# Side-chain choices in a minibinder for a stress-response barrel protein

The target was a stress-response A/B barrel domain-containing protein from Oscillatoriales, possibly a single domain of it.

Target sequence: MIIHIVLFKWQPDISAETITSVMSALKGMKGKVPEIIDLSCGNNFSELSQGFHNALVVQFKDKTALDAYAKNAHHQEIIKTLIKPILADKITIDYEV

Starting 92-residue minibinder: GLSDRQQERTLVILAEEAVLLAISPNDDSEKSANAAMSFGRFFVENRVKPAVARRAIRKVGKKYRSKAARHATRLLNRIVSKSAADDGEDHV

Co-folded model of the target and the binder:
């Protein structure tokens, strides 16, 4: 089983409302991307965030499922249309359990 | 293919949908994001000129001037700017 984590740092002056809409679109992937076992995302309220104010956590069966997710058309549309226009930086973490 | 005028008209409809959902009193944030994606998809798939898309967004922004509407139209403009700059999908 694989845990996939993405930490997001947004460009300056992105509204909380815009970020909420993007988080809602990411949550919607669970019903549209069959490889997703579980998904959560939200605001990072840690004082030690280093400017990474949002996180996405996704669970997959194996590396084949993670690869299919990475290539999934709906996932890619969210990245290209909603995330890339407002993203400054990201950190990706993948580990097996 | 669609003319610039026809493309602009379609993008006005899609942009208005995204803005109306963003200003909705019924927490329609996911639907608003999906509408913004539909706008971006049409822009990319039809190779719409950025000027045509920005005119469509400007027409909608003149009609809806609330804070939430401005955030929604700003997102649409960022989609146009990023998709135009990241035109590399059409270069193989």
């Amino acid at each position: 089983m694989i845990i996939h984590i993405v930490l997001f740092k947004w460009q300056p002056d992105i509204s909380a409302e815009t970020i909420t809409s993007v988080m809602s679109a990411l949550k919607g992937m669970k019903g549209k991307v069959p490889e997703i076992i579980d998904l959560s995302c939200g605001n990072n309220f840690s004082e030690l965030s280093q400017g990474f104010h949002n996180a996405l956590v996704v669970q997959f069966k194996d590396k084949t499922a993670l690869d299919a997710y990475a290539k999934n058309a709906h996932h890619q549309e969210i990245i290209k249309t909603l995330i890339k226009p407002i993203l400054a930086d990201k950190i990706t973490i993948d580990y097996e359990v | 293919g669609l003319s610039d005028r026809q493309q602009e008209r379609t993008l006005v409809i899609l942009a208005e949908e995204a803005v109306l959902l963003a200003i909705s009193p019924n927490d329609d944030s996911e639907k608003s994001a999906n509408a913004a994606m539909s706008f971006g998809r049409f822009f990319v798939e039809n190779r719409v000129k950025p000027a045509v898309a920005r005119r469509a967004i400007r027409k909608v922004g003149k009609k809806y001037r609330s804070k939430a509407a401005r955030h929604a139209t700003r997102l649409l403009n960022r989609i146009v700017s990023k998709s135009a700059a990241d035109d590399g999908e059409d270069h193989v």

The site spanned two helical stretches of the target, Glu17 to Ala25 and Glu77 to Lys84, and their neighbouring loops. The binder faced it mainly with helices 2 and 4. All structures and binding outcomes here were computed, and none was measured experimentally. Each candidate was compared with the baseline, the best design up to that point.

## The end of helix 4 and the tail

The first candidate, K82T, shortened a helix 4 lysine that lay against target Lys84 and Pro85. Predicted binding improved, and this became the baseline. Thr82 kept both partners while binder Ile79 also reached Pro85, so the shorter side chain may have let the helix settle closer.

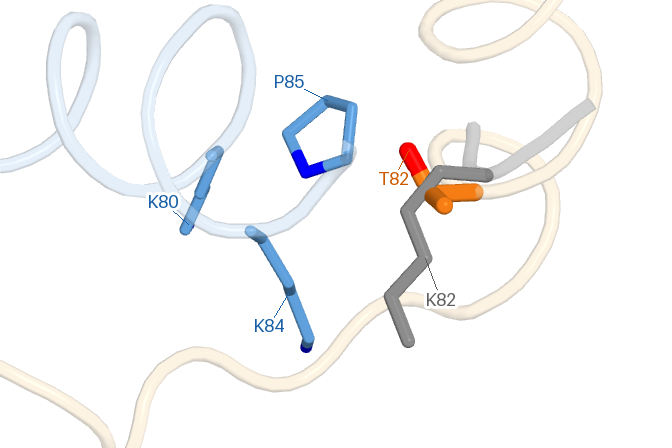
K82T beside target Lys80, Lys84 and Pro85, with the old side chain gray, the new one orange and target residues blue. The close-ups each come from a single predicted structure, whose polar contacts are dashed; only those that persist from model to model count as bonds in the text.

Next came M37L, T82V, H91D and V92I together. Binder Met37 touched target Glu77, Ile78, Thr81 and Leu82, Thr82 met target Lys84 and Pro85, and the tail's His91 and Val92 made packing contacts and backbone hydrogen bonds. This candidate was a poorer predicted binder. Leu37 and Val82 kept the same partners, but the tail's bonds disappeared. No single edit could be blamed.

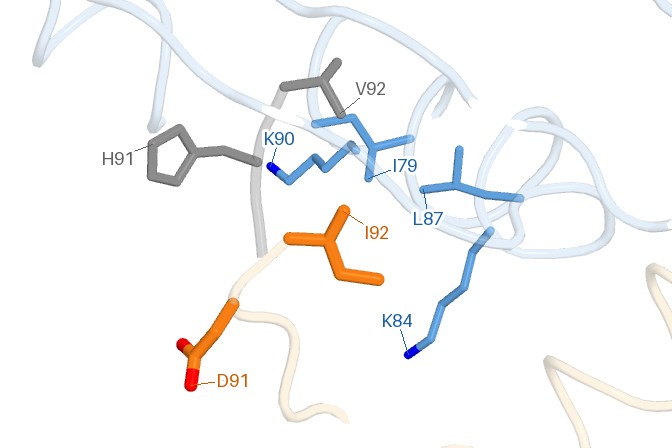
V92I and H91D near target Ile79 and Lys90.

D90Y replaced a tail aspartate that formed a salt bridge with target Lys90 and a backbone hydrogen bond to target Gln76. Predicted binding was essentially unchanged, so the baseline stood. The tyrosine leaned on target Ile79 and Lys90, perhaps trading polar contacts for packing of similar worth.

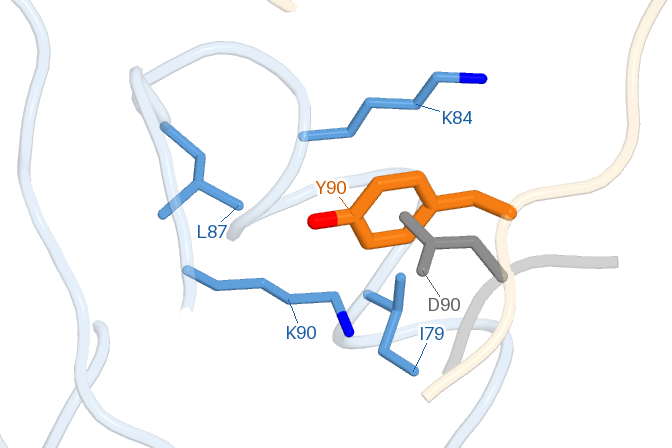
D90Y near target Ile79 and Lys90.

## Across from the target's first helix

E30H changed a helix 2 glutamate that rested on target Ser24. The predicted loss was large, and the binder could no longer be placed reliably. That modest contact hardly explained it; the glutamate's charge may have helped stabilise the binder's own helix.

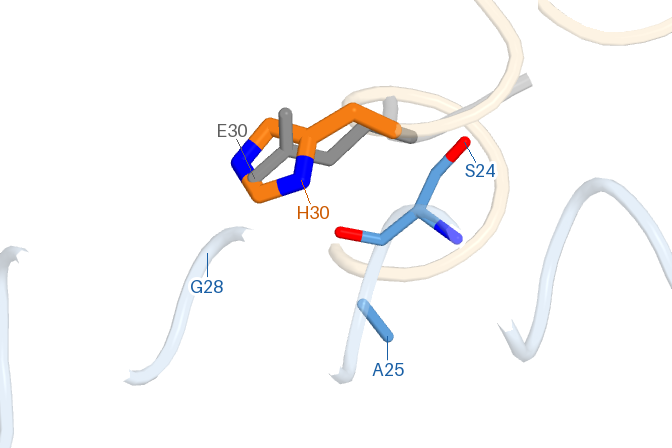
E30H beside target Ser24, Ala25 and Gly28.

Another candidate combined E30F, H71L, R78Q and D86S. Besides Glu30, it replaced binder His71, which touched target Ser15; Arg78, which hydrogen-bonded to target Gln11 and the Pro85 backbone; and Asp86, then without a stable partner. The modelled interaction became much weaker, with no dependable arrangement. Losing Glu30 again might have sufficed, though the other edits could have contributed.

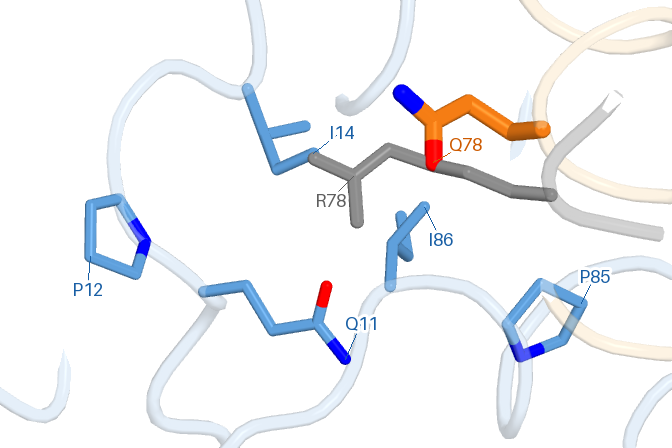
R78Q among target Gln11, Ile14 and Pro85.

## Helix 4 along target Lys80 to Pro85

D87A removed a binder aspartate that grazed target Lys80 and Lys84. Predicted binding stayed about level, and the edit was dropped. Ala87 had no lasting target contact, and the lost charge apparently mattered little.

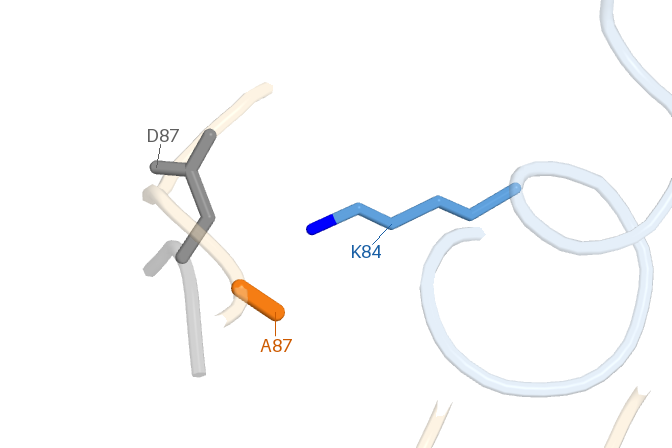
D87A near target Lys84.

S83L enlarged a binder serine that only brushed target Lys80. The predicted gain was large, and Leu83 joined the baseline. It too only brushed Lys80, so the contacts did not explain the gain. Leucine favours helices more than serine does and may have steadied helix 4.

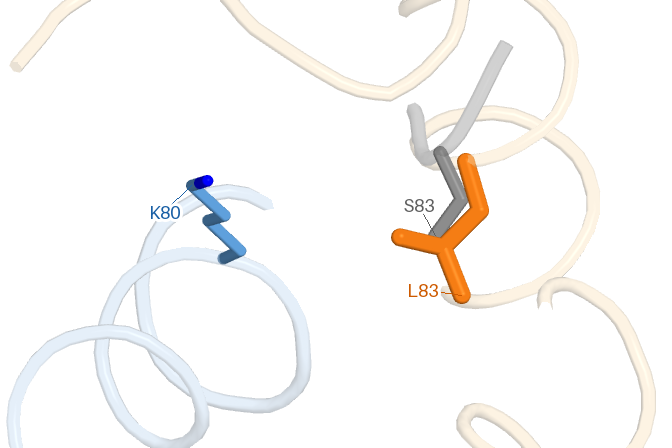
S83L beside target Lys80.

D86S, now alone, replaced a binder aspartate in marginal contact with target Lys84. It made little difference to predicted binding and was not kept. Ser86 found no regular partner, suggesting that this contact was dispensable.

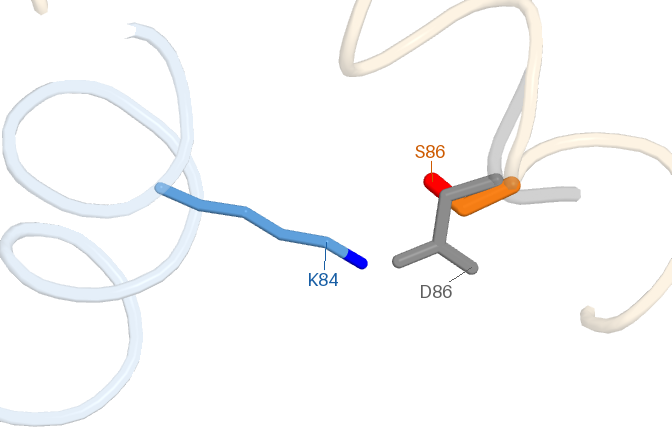
D86S near target Lys84.

L83M swapped the leucine skimming target Lys80 for a more flexible hydrophobic side chain. Predicted binding was reduced. Binder Met83 reached target Thr81, but leucine's compact, branched shape probably suited the position better.

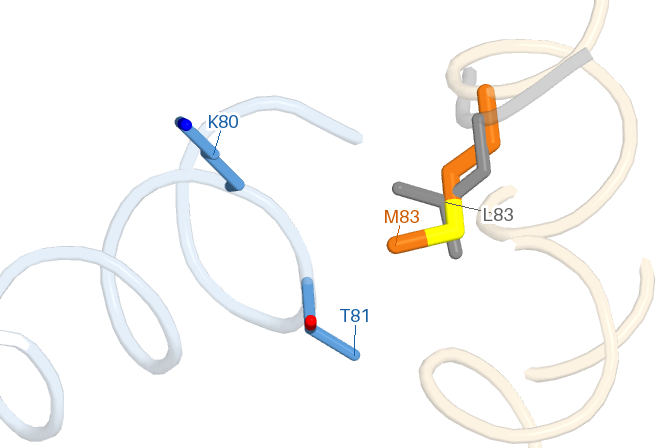
L83M beside target Lys80 and Thr81.

L75V, I79T, T82Y and L83D altered a whole face of helix 4. The old residues touched, respectively, target Thr18, Thr81, the Lys84–Pro85 pair and, faintly, Lys80. The result was a far poorer predicted binder whose position on the target was uncertain. Reduced hydrophobic surface and a bulky tyrosine were plausible but inseparable causes.

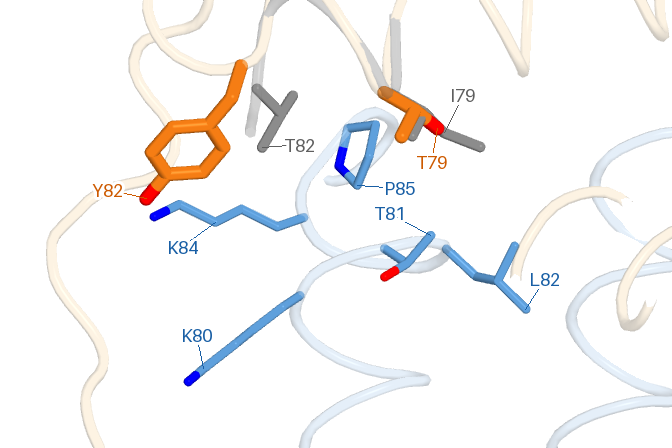
T82Y and I79T near target Thr81, Lys84 and Pro85.

I79L moved the branch point of a binder side chain resting on target Thr81. The modelled interaction weakened. Leu79 added target Pro85 and binder His71 gained hydrogen bonds, but contacts with target Ser24 were lost. The new shape may have shifted the whole binder.

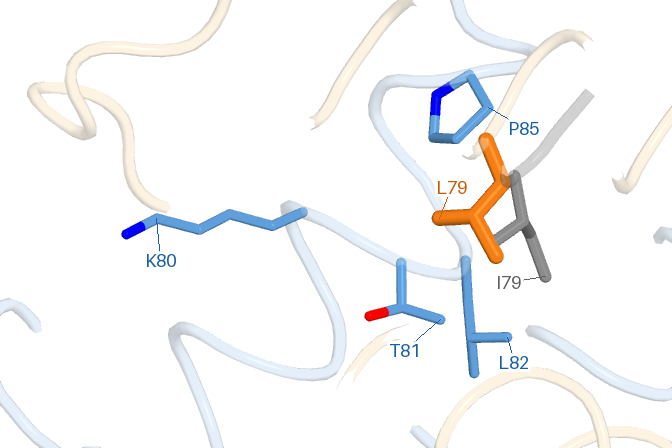
I79L beside target Thr81 and Pro85.

T82V, by itself, exchanged a hydroxyl for a methyl group in the residue lying against target Lys84 and Pro85. It was predicted to diminish binding sharply. Val82 kept both neighbours, yet binder Glu30, His71 and Leu75 lost their contacts with target Ser24, Ser15 and Thr18. Threonine's polarity may have suited this lysine-lined spot and helped orient the binder.

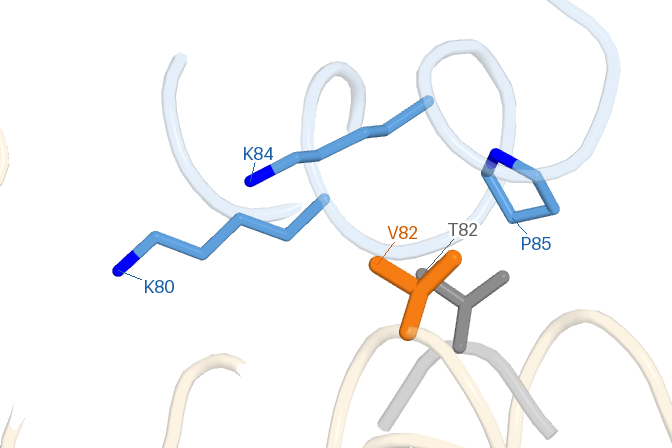
T82V among target Lys80, Lys84 and Pro85.

## Helix 2, its preceding loop and the interface rim

D27F changed a binder loop aspartate that had no consistent target contact. Predicted binding improved, and the edit was carried forward. Phe27 lay against target Glu17, and binder His71 gained hydrogen bonds to target Thr18 and the Ser15 backbone. The ring probably covered Glu17's aliphatic stem, while removing the aspartate may have eased charge repulsion.

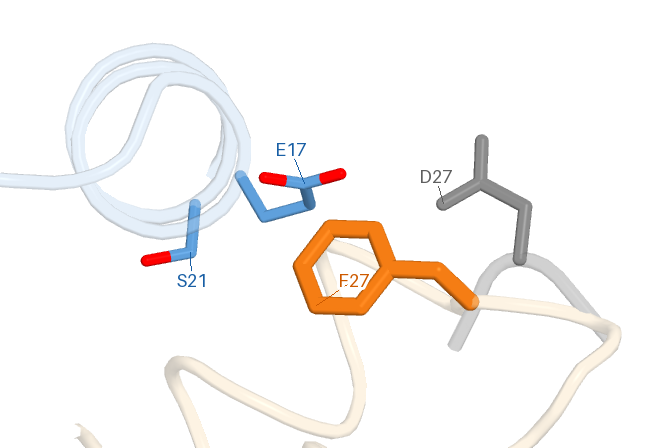
D27F near target Glu17 and Ser21.

S29P, R41S, H71Q and T82V came together. Binder Ser29 hydrogen-bonded to target Ser24, Arg41 formed a salt bridge with target Glu77, His71 bonded to target Ser15 and Thr18, and Thr82 met target Lys84 and Pro85. A predicted loss followed. Pro29 touched target Thr20, Ser21 and Ser24, Ser41 offered Glu77 only a hydrogen bond, and Gln71 scarcely reached the target. Weaker polar contacts or Val82, unfavourable alone, could have been responsible.

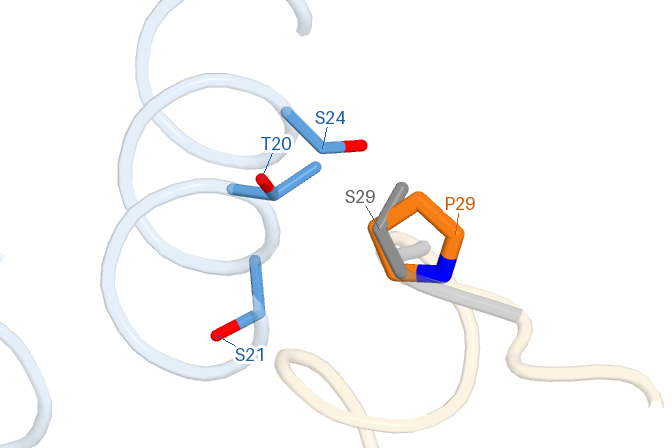
S29P beside target Thr20, Ser21 and Ser24.

S29P was also combined with A36Y, M37L and V92S. Binder Ser29 met target Thr20, Ser21 and Ser24, Ala36 grazed target Thr81 and Leu82, Met37 covered that same patch, and Val92 attached the tail. This was a better predicted binder and became the baseline. Pro29 kept Thr20 and Ser21, Tyr36 pressed against Leu82, Leu37 retained methionine's partners, and Ser92 let go of the target. Fuller coverage of hydrophobic Leu82 may have helped, but no edit was isolated.

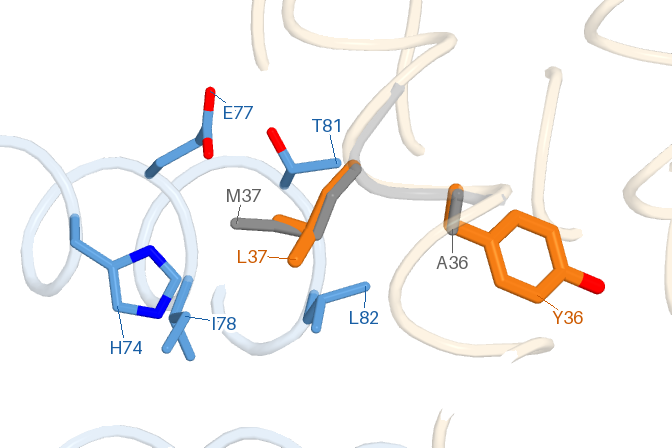
M37L and A36Y near target Glu77, Ile78, Thr81 and Leu82.

Another candidate carried F27R, H71K, T82K and H91N. Binder Phe27 touched target Glu17, His71 bonded to the target backbone at Asp13 and Ser15, Thr82 met target Lys84 and Pro85, and His91 had no stable partner. Predicted binding was reduced. Arg27 formed a salt bridge with Glu17 and Asn91 gained contacts, but Lys71 lost the histidine's bonds. That loss and the return of Lys82 may have outweighed the additions.

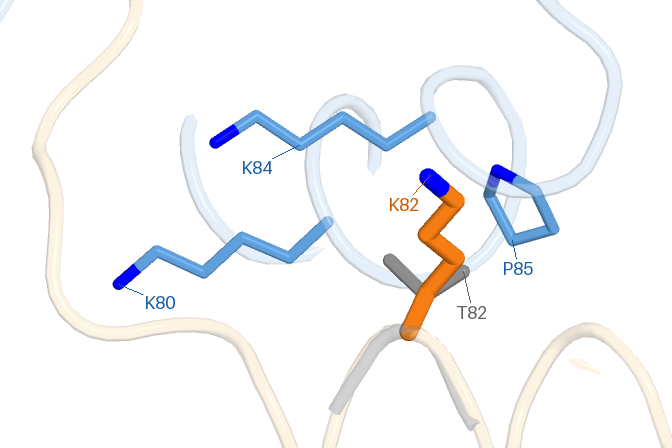
T82K among target Lys80, Lys84 and Pro85.

## The whole interface

The best design carried D27F, S29P, A36Y, M37L, K82T, S83L and V92S. It was a far better predicted binder than the start, with a confidently modelled interface.

Final sequence: GLSDRQQERTLVILAEEAVLLAISPNFDPEKSANAYLSFGRFFVENRVKPAVARRAIRKVGKKYRSKAARHATRLLNRIVSTLAADDGEDHS

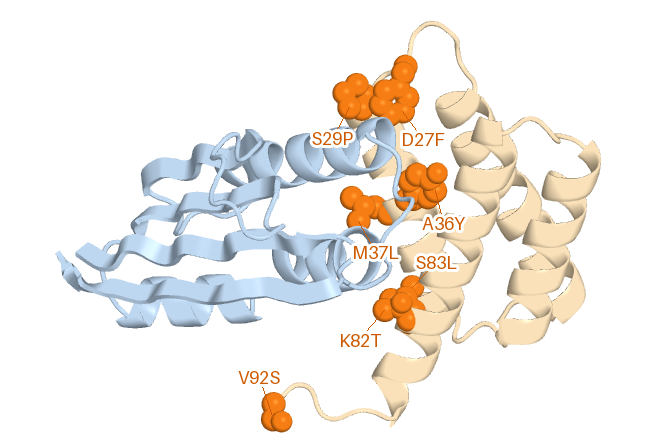
The final complex, with the target pale blue, the binder pale orange and side chains that differ from the start as orange spheres.

The predictions favoured hydrophobic coverage of target Ile78, Thr81, Leu82 and Pro85, supplied by binder Tyr36, Leu37 and Ile79, though the first two were tested only in combinations. The clearest single-edit preferences in the binder were for small, polar threonine at 82, leucine at 83, aromatic phenylalanine over aspartate at 27, isoleucine over leucine at 79, and glutamate over histidine at 30.

Around that core, the favoured designs kept polar partners for the target: Arg41 for Glu77, His71 for the loop around Ser15, and Arg78 for Gln11. None was edited alone. Binder charges at 86, 87 and 90 seemed individually expendable. The predictions argued against replacing Glu30, placing valine at 82 or methionine at 83, and remodelling helix 4's contact face wholesale.